# Designing a minibinder for a Gemmataceae thioredoxin domain-containing protein

Our target was a thioredoxin domain-containing protein from Gemmataceae.

Target sequence: MMKYCFLLALLPMAMAADLISGPQLGQRPGPYSFLVATGPNAGQPTCFICETDAKPAAIVFSRKLTPNLVKLLTEFDNWVSGQPNEEVYSWMTVLGEKTISQEALSKWSKEAGLRKVPVGVFDDPDGPPAYKLSKDAEVTVLLFVKRKVVANYALKADELNEKVIASIKQDLSKLKK

Starting binder: WDWLFYELFYDFSFRFFRLRRRVRNRRDLRRLRRIIRRLYRRYSPYFRNDRALRIFRLFYRIFRIIILLR

Folding the sequences together gives this model.
């Protein structure tokens, strides 16, 4: 069977392909609650999906807090800040087997300069059951509007690079349809 | 918004059973109890249909009993 043709010499390319994580294009991002560490809902279990209605949103699930994640979230923060209040939304949910404390996550967010993108922690490493997040996806980025996913990025942490961030930004600028 | 309560119920129930399966000691049990209470309180306001809310409350009570039968 040449399909894994992998063979190969060529095999590094196959490992870079086809990580599936989170709701796919056209699917509905289901509701979930997590403990928010920053913003108006700090310290409270919060379901942002329940409150966004059909409005545009850009969200992240991440297992690692990296400098490039800060860069991406800064772009989302700028996007939200550039809109009238409550016209678009963004938030990040941390997944991890090692629980970061609310205080540590709040400090990280403030040091990153995030003002309009709340961050918080999910209560187990698998994330919301309906999202079917891959354990291999260290970062999952979802852009959605009208309750339908229009962009999905499933990444290893080192794949969240400037090229990918630029791609996400481009998708973000088109989200207001 | 008829599907919201189904999806909230799905999230609530599957998180309960996933976490229950992972309970190994009394600390895990206390954590599970706390998480389920927080979810119940957070999700209840979105069950705008009285019948749906009664069903959700019933399952919350059943889940609390299941925790005790561990």
């Amino acid at each position: 069977m040449m399909k894994y043709c992998f063979l190969l010499a060529l095999l590094p390319m196959a490992m870079a392909a086809d990580l599936i994580s989170g709701p796919q294009l056209g699917q509905r991002p289901g509701p979930y609650s997590f403990l928010v560490a920053t913003g108006p809902n700090a310290g409270q279990p919060t379901c942002f999906i329940c409150e966004t209605d059909a409005k545009p949103a850009a969200i992240v699930f991440s297992r690692k807090l990296t400098p490039n994640l800060v860069k991406l979230l800064t772009e989302f923060d700028n996007w939200v800040s550039g809109q009238p209040n409550e016209e678009v939304y963004s938030w990040m949910t941390v997944l991890g087997e090692k629980t970061i404390s609310q205080e540590a996550l709040s400090k990280w967010s403030k040091e990153a300069g995030l003002r309009k993108v709340p961050v918080g922690v999910f209560d187990d490493p698998d994330g919301p059951p309906a999202y079917k997040l891959s354990k291999d996806a260290e970062v999952t980025v979802l852009l959605f509007v009208k309750r339908k996913v229009v962009a999905n990025y499933a990444l290893k942490a080192d794949e969240l690079n400037e090229k990918v961030i630029a791609s996400i930004k481009q998708d973000l600028s088109k989200l207001k349809k | 918004w008829d599907w919201l309560f189904y999806e909230l119920f799905y999230d609530f129930s599957f998180r309960f059973f996933r976490l229950r399966r992972r309970v190994r000691n009394r600390r895990d049990l206390r954590r599970l109890r706390r998480i389920i209470r927080r979810l119940y309180r957070r999700y209840s306001p979105y069950f705008r249909n009285d019948r749906a809310l009664r069903i959700f409350r019933l399952f919350y009570r059943i889940f609390r009993i299941i925790i005790l039968l561990r």

Every structure and binding outcome here was predicted by computation, not measured.

## 1. Positions 22 and 23

We began with lysine in place of the binder's Arg22 and alanine in place of Val23. In simulations, this candidate bound far less favorably than the parent sequence, our starting binder.

Like the arginine, Lys22 formed salt bridges from helix 1 to the target's Asp124 and Asp126. Loop position 23 made no steady contact either way, and the binder's Arg31 even gained a salt bridge to the target's Glu97. The contacts did not explain the loss.

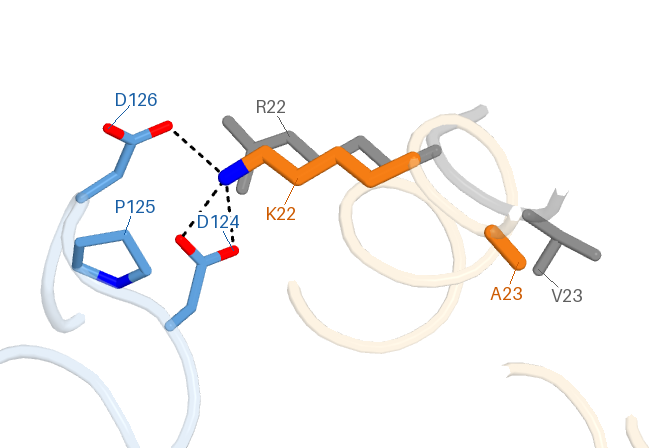
Lys22 and Ala23 with target Asp124, Pro125 and Asp126; old side chains are gray, new ones orange and target residues blue. Only one of the repeated predictions is pictured each time, with dashes for its possible hydrogen bonds; the text follows the consensus of the predictions, so the two can differ.

## 2. Positions 14 and 39

Next came glutamate in place of Phe14 and histidine in place of Leu39. By the model's reckoning, this was a much weaker binder.

Phe14, in helix 1, had rested on the target's Pro129, while Leu39, in helix 2, had only grazed its Ser33. Both replacements were more polar, but the candidate could not be placed reliably on the target, and we could not tell which mattered.

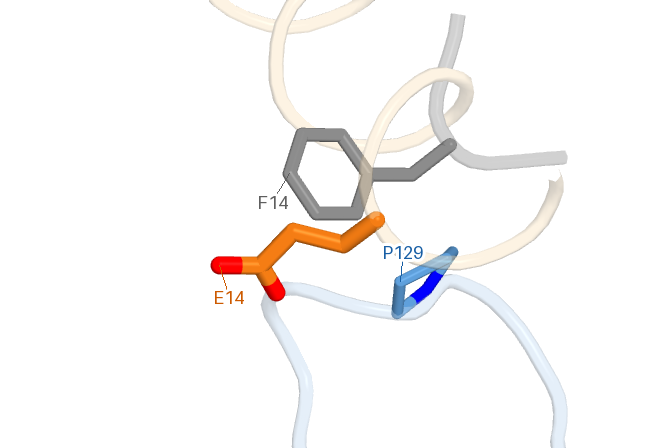
Glu14 with target Pro129.

## 3. Positions 1 and 22

With aspartate in place of Trp1 and lysine in place of Arg22, the predicted verdict was severe impairment.

Trp1 had merely brushed the target's Asp53 and Arg147, whereas Arg22 had paired with its Asp124 and Asp126. No dependable pose emerged, and lysine at 22 had now appeared in a second setback.

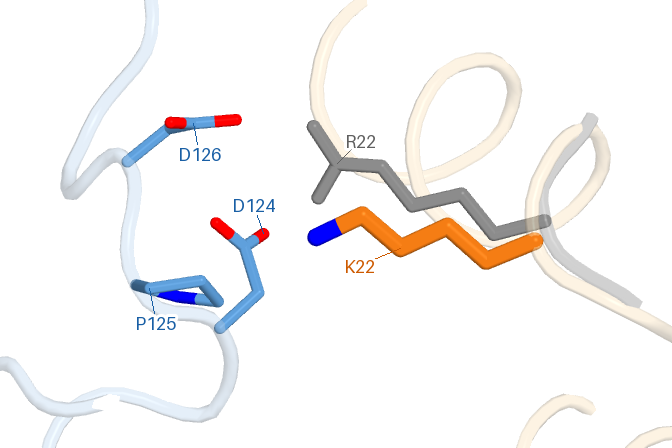
Lys22, overlaid on the parent's pose, with target Asp124, Pro125 and Asp126.

## 4. Positions 14 and 15

Incorporating glutamate in place of Phe14 and leucine in place of Arg15 sharply reduced predicted affinity.

Arg15 had hydrogen-bonded to the backbone of the target's Ser33, lain against its Phe122 and Pro129, and formed a salt bridge with its Asp123. Leucine can supply neither polar interaction. That plausibly left the pose uncertain, although the ring at 14 had gone too.

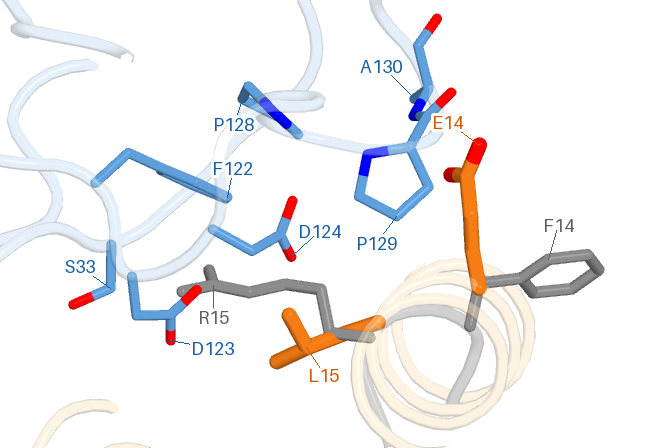
Leu15 and Glu14, overlaid on the parent's pose, with target Ser33, Phe122, Asp123 and Pro129.

## 5. Positions 22 and 47

With lysine in place of Arg22 and leucine in place of Phe47, the simulated complex was far less favorable.

Phe47, in a loop, had had no lasting target contact, yet the binder found no convincing position. Arginine's broad guanidinium group may suit the target's Asp124 and Asp126 better than lysine's compact amine, though this mutation was never tested alone.

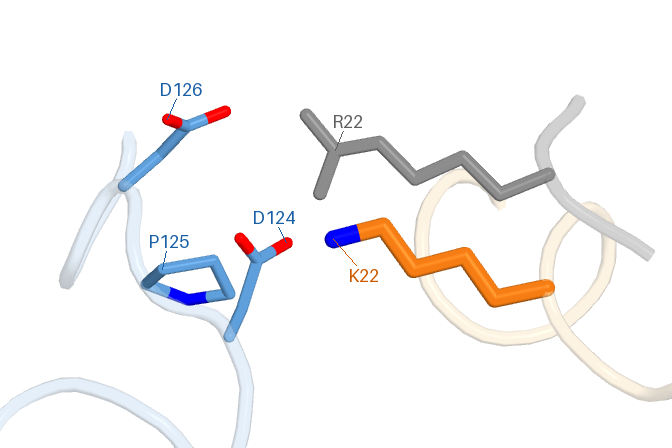
Lys22 with target Asp124, Pro125 and Asp126.

## 6. Positions 10 and 15

Leucine in place of both Tyr10 and Arg15 made, by the model's estimate, a much weaker binder.

Tyr10 had covered the target's Pro129 and Ala130, and aromatic rings often sit well on proline. Losing that ring, or Arg15's bonds to the target's Ser33 and Asp123, could explain why no clear binding mode remained.

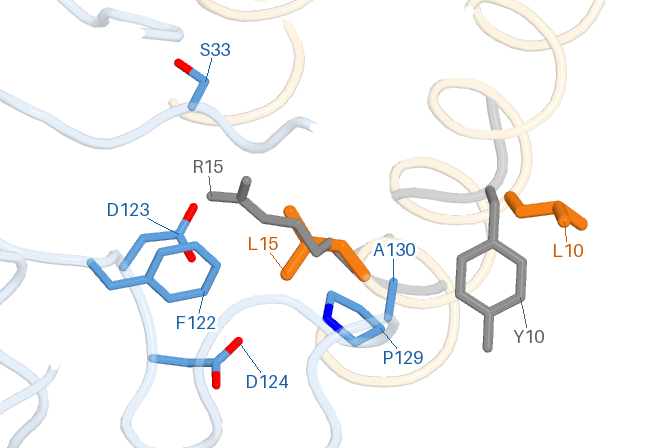
Leu15 and Leu10, overlaid on the parent's pose, with target Ser33, Asp123, Pro129 and Ala130.

## 7. Positions 31 and 38

When alanine went in place of Arg31 and glutamate in place of Arg38, the computed verdict was a large impairment.

From helix 2, Arg31 had hydrogen-bonded to the backbone of the target's Asp123, and Arg38 had leaned on its Pro45. The new pose was unreliable. Alanine cannot make that bond, and reversing a charge near an acidic patch may have added to the cost.

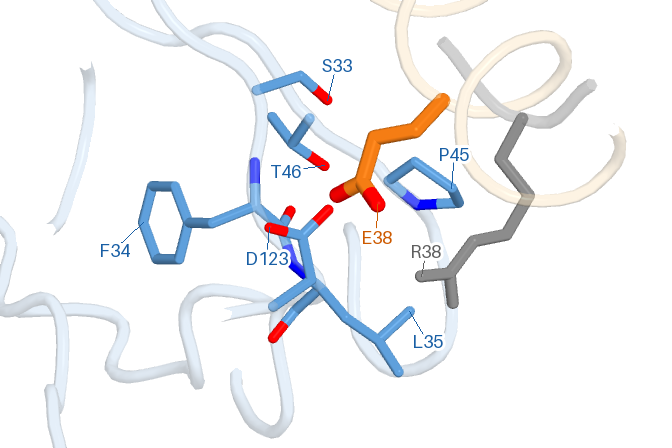
Glu38, overlaid on the parent's pose, with target Pro45, Thr46 and Asp123.

## 8. Positions 6 and 42

Incorporating arginine in place of Tyr6 and valine in place of Arg42 boosted predicted affinity.

Position 6 had no steady contact before or after. In helix 2, Arg42 had touched the target's Pro45, and valine met both Pro45 and Thr46, suggesting that a compact side chain suited this uncharged strand. The binder's Leu8 also reached the target's Cys50, and Arg18 settled against its Asp124 as Leu19 withdrew. Neither mutation could claim sole credit, and both entered the new parent sequence.

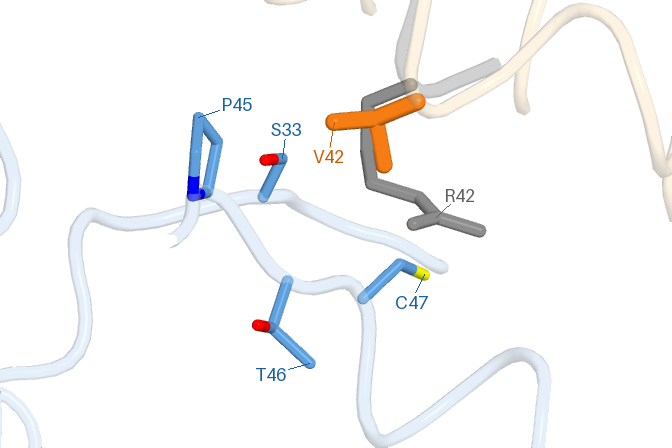
Val42 with target Ser33, Pro45, Thr46 and Cys47.

## 9. Positions 42 and 46

With threonine in place of Val42 and arginine in place of Tyr46, simulated binding was about as favorable as the parent's.

Threonine, similar to valine in shape, kept the target's Thr46 but lost its Pro45. Like the tyrosine, Arg46 lay against the target's Cys50, and it exchanged a hydrogen bond to Glu51 for a salt bridge. The binder's Leu8 lost Cys50. Gains and losses may have canceled, and we kept the parent.

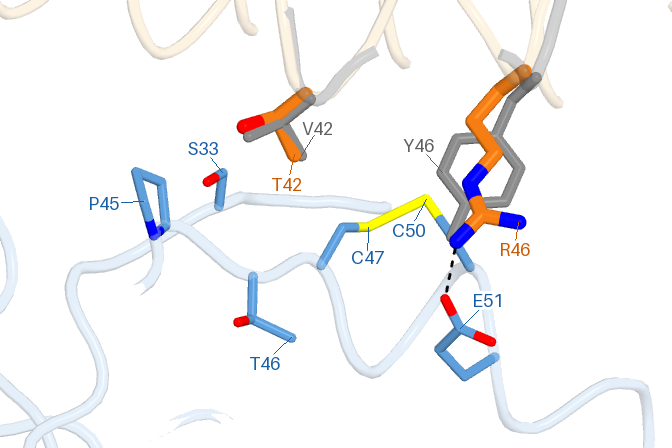
Thr42 and Arg46 with target Pro45, Thr46, Cys50 and Glu51.

## 10. Positions 7 and 15

Isoleucine in place of Glu7 and lysine in place of Arg15 gave what the model judged a far weaker binder.

Glu7 had touched the target's Pro31 and formed a salt bridge with its Arg28, a bond isoleucine cannot make. Lysine preserved the charge at 15, yet no trustworthy pose appeared. Perhaps it could not serve the target's Ser33 and Asp123 at once.

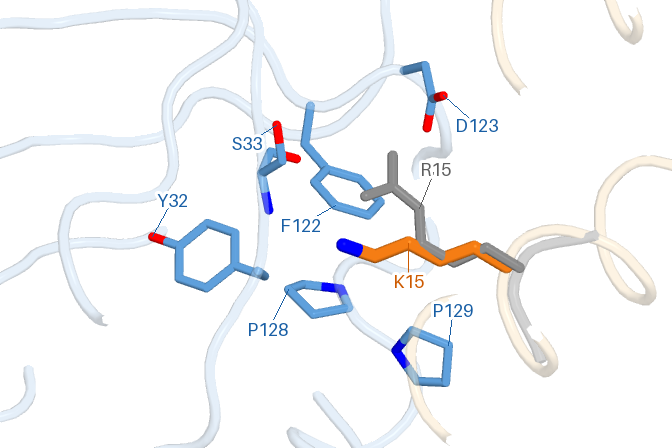
Lys15, overlaid on the parent's pose, with target Ser33, Phe122, Asp123 and Pro129.

## 11. Positions 18 and 31

For tyrosine in place of Arg18 and glutamine in place of Arg31, the predicted verdict was heavy impairment.

Arg18, in helix 1, had lain on the target's Pro129, paired with its Asp124 and hydrogen-bonded to its Gly127 backbone. Arg31 had held the backbone of target Asp123. Neutral replacements probably suited this acidic loop poorly, and the pose became doubtful.

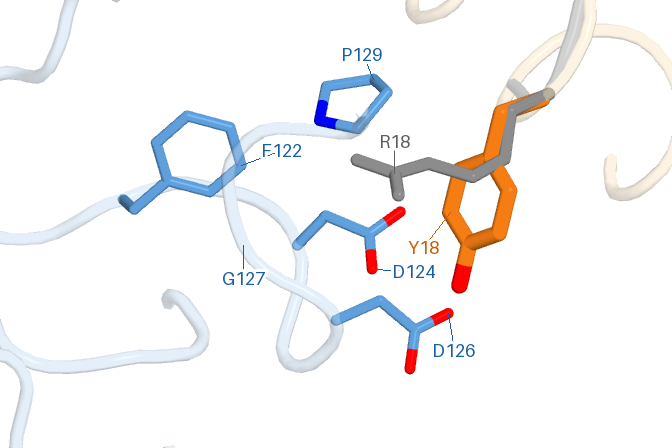
Tyr18, overlaid on the parent's pose, with target Asp124, Gly127 and Pro129.

## 12. Positions 11 and 14

Incorporating glutamine in place of Asp11 and tyrosine in place of Phe14 greatly reduced computed affinity.

In this parent, Asp11 had only skimmed the target's Pro31, Tyr32, Pro128 and Pro129, and Phe14 had sat on Pro129. These modest mutations left no credible pose, for reasons the contacts did not reveal.

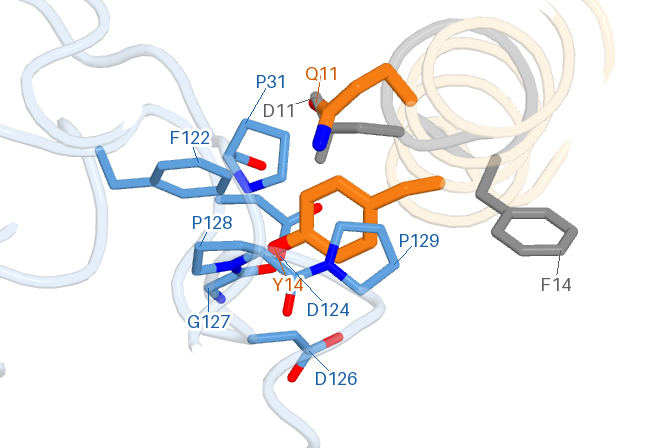
Gln11 and Tyr14, overlaid on the parent's pose, with target Pro31, Pro128 and Pro129.

## 13. Positions 8 and 18

With alanine in place of Leu8 and leucine in place of Arg18, the candidate bound far less favorably in simulations.

Its placement was uncertain. Alanine was probably too short to span the target's Pro31 and Cys50 as Leu8 had, and leucine could not reproduce Arg18's bonds to the target's Asp124 and Gly127.

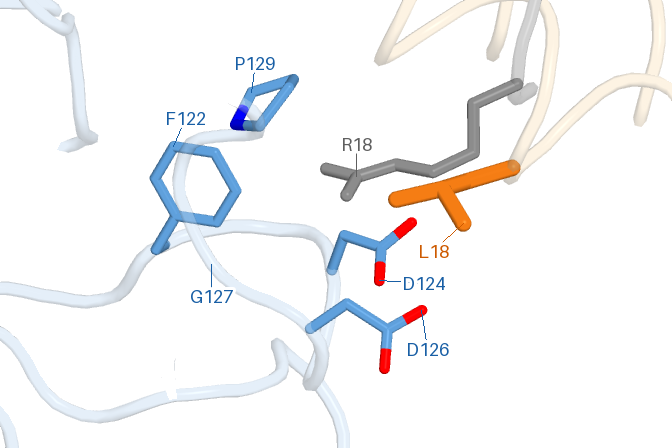
Leu18, overlaid on the parent's pose, with target Asp124, Gly127 and Pro129.

## 14. Positions 14 and 15

Methionine in place of Phe14 and phenylalanine in place of Arg15 made a much weaker binder by the model's reckoning.

Both could in principle cover the target's Pro129, but no firm pose formed. As with leucine at 15, nonpolar bulk apparently could not replace the bonds to the target's Ser33 and Asp123.

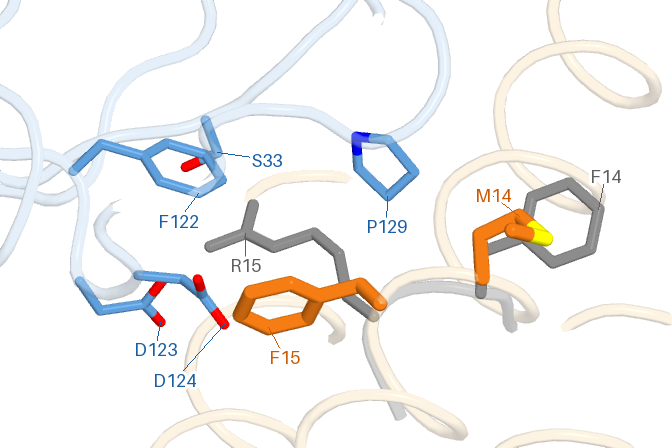
Phe15 and Met14, overlaid on the parent's pose, with target Ser33, Phe122, Asp123 and Pro129.

## 15. Positions 1 and 14

With aspartate in place of Trp1 and glutamate in place of Phe14, the predicted verdict was improvement, and this became the parent sequence.

Position 1 made no steady contact either way. Glu14 still lay on the target's Pro129, so no ring was required there. The binder's Trp3 gained the target's Pro31, while Glu7 lost its salt bridge to the target's Arg28. These shifts did not clearly explain the gain. Both mutations had appeared in earlier setbacks, so their partners then, or the different parent, may have been responsible.

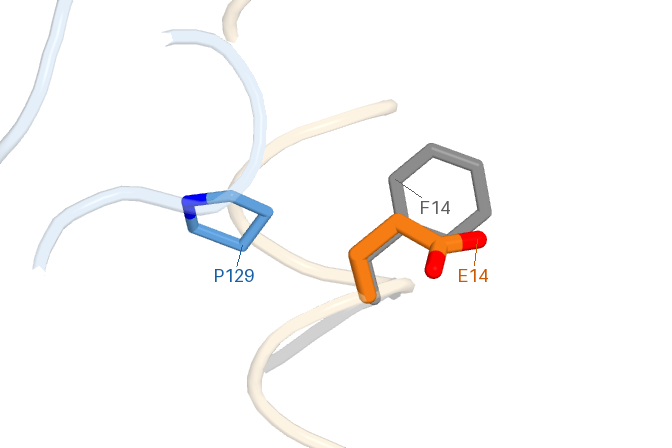
Glu14 with target Pro129.

## 16. Positions 20 and 64

Incorporating tyrosine in place of Arg20 and glutamine in place of Arg64 left predicted affinity essentially unchanged.

Neither position, in helices 1 and 3 respectively, engaged the target steadily before or after. The binder's Asp11 lost the target's Tyr32 at no evident cost, and we kept the parent.

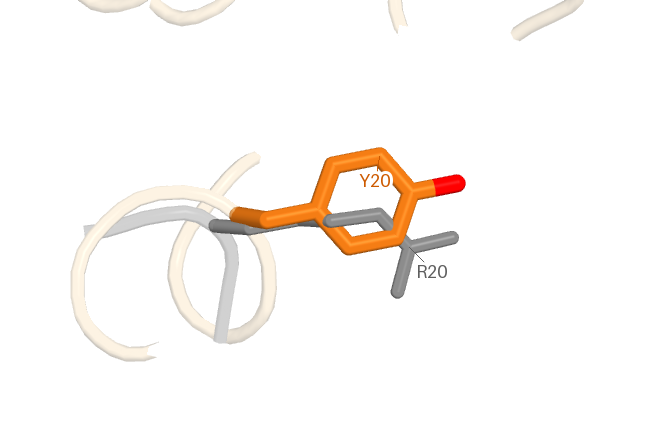
Tyr20, with no target residue close enough to be drawn.

## What the predictions favor

The best design was candidate 15, carrying Asp1, Arg6, Glu14 and Val42. It had a confidently modelled interface and was predicted to bind far better than the starting binder.

Final sequence: DDWLFRELFYDFSERFFRLRRRVRNRRDLRRLRRIIRRLYRVYSPYFRNDRALRIFRLFYRIFRIIILLR

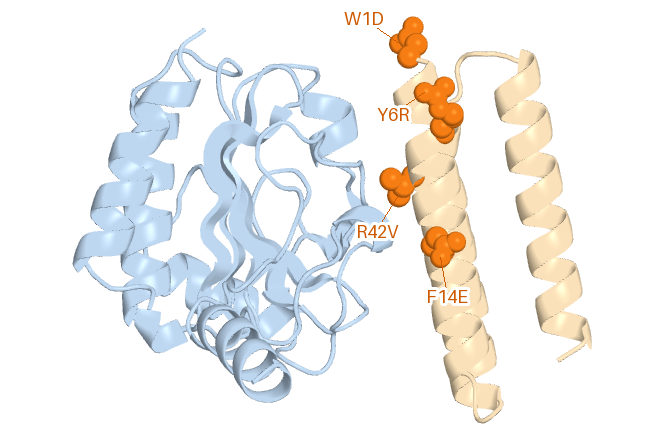
The final complex, target pale blue and binder pale orange, with side chains that differ from the start as orange spheres.

Above all, the predictions favored arginines at binder positions 15, 18, 22 and 31, facing the target's acidic loop from Asp123 to Gly127 and, for Arg31, its Glu97. Every candidate that replaced one, even with lysine, fared far worse, although each carried a second mutation.

Around them, the favored design laid Trp3, Leu4, Glu7 and Leu8 on the target's Pro31, and Tyr10 and Glu14 on its Pro129. In helix 2, Tyr43 hydrogen-bonded to the target's Ser33 backbone, and Arg38 rested on its Pro45. Position 42 accepted compact valine or threonine, and position 46 accepted tyrosine or arginine, with a long body for the target's Cys50 and a polar tip for its Glu51.

The predictions argued against trading the arginines at the acidic loop for neutral residues, and against assuming that a conservative swap or an intact salt bridge would preserve binding.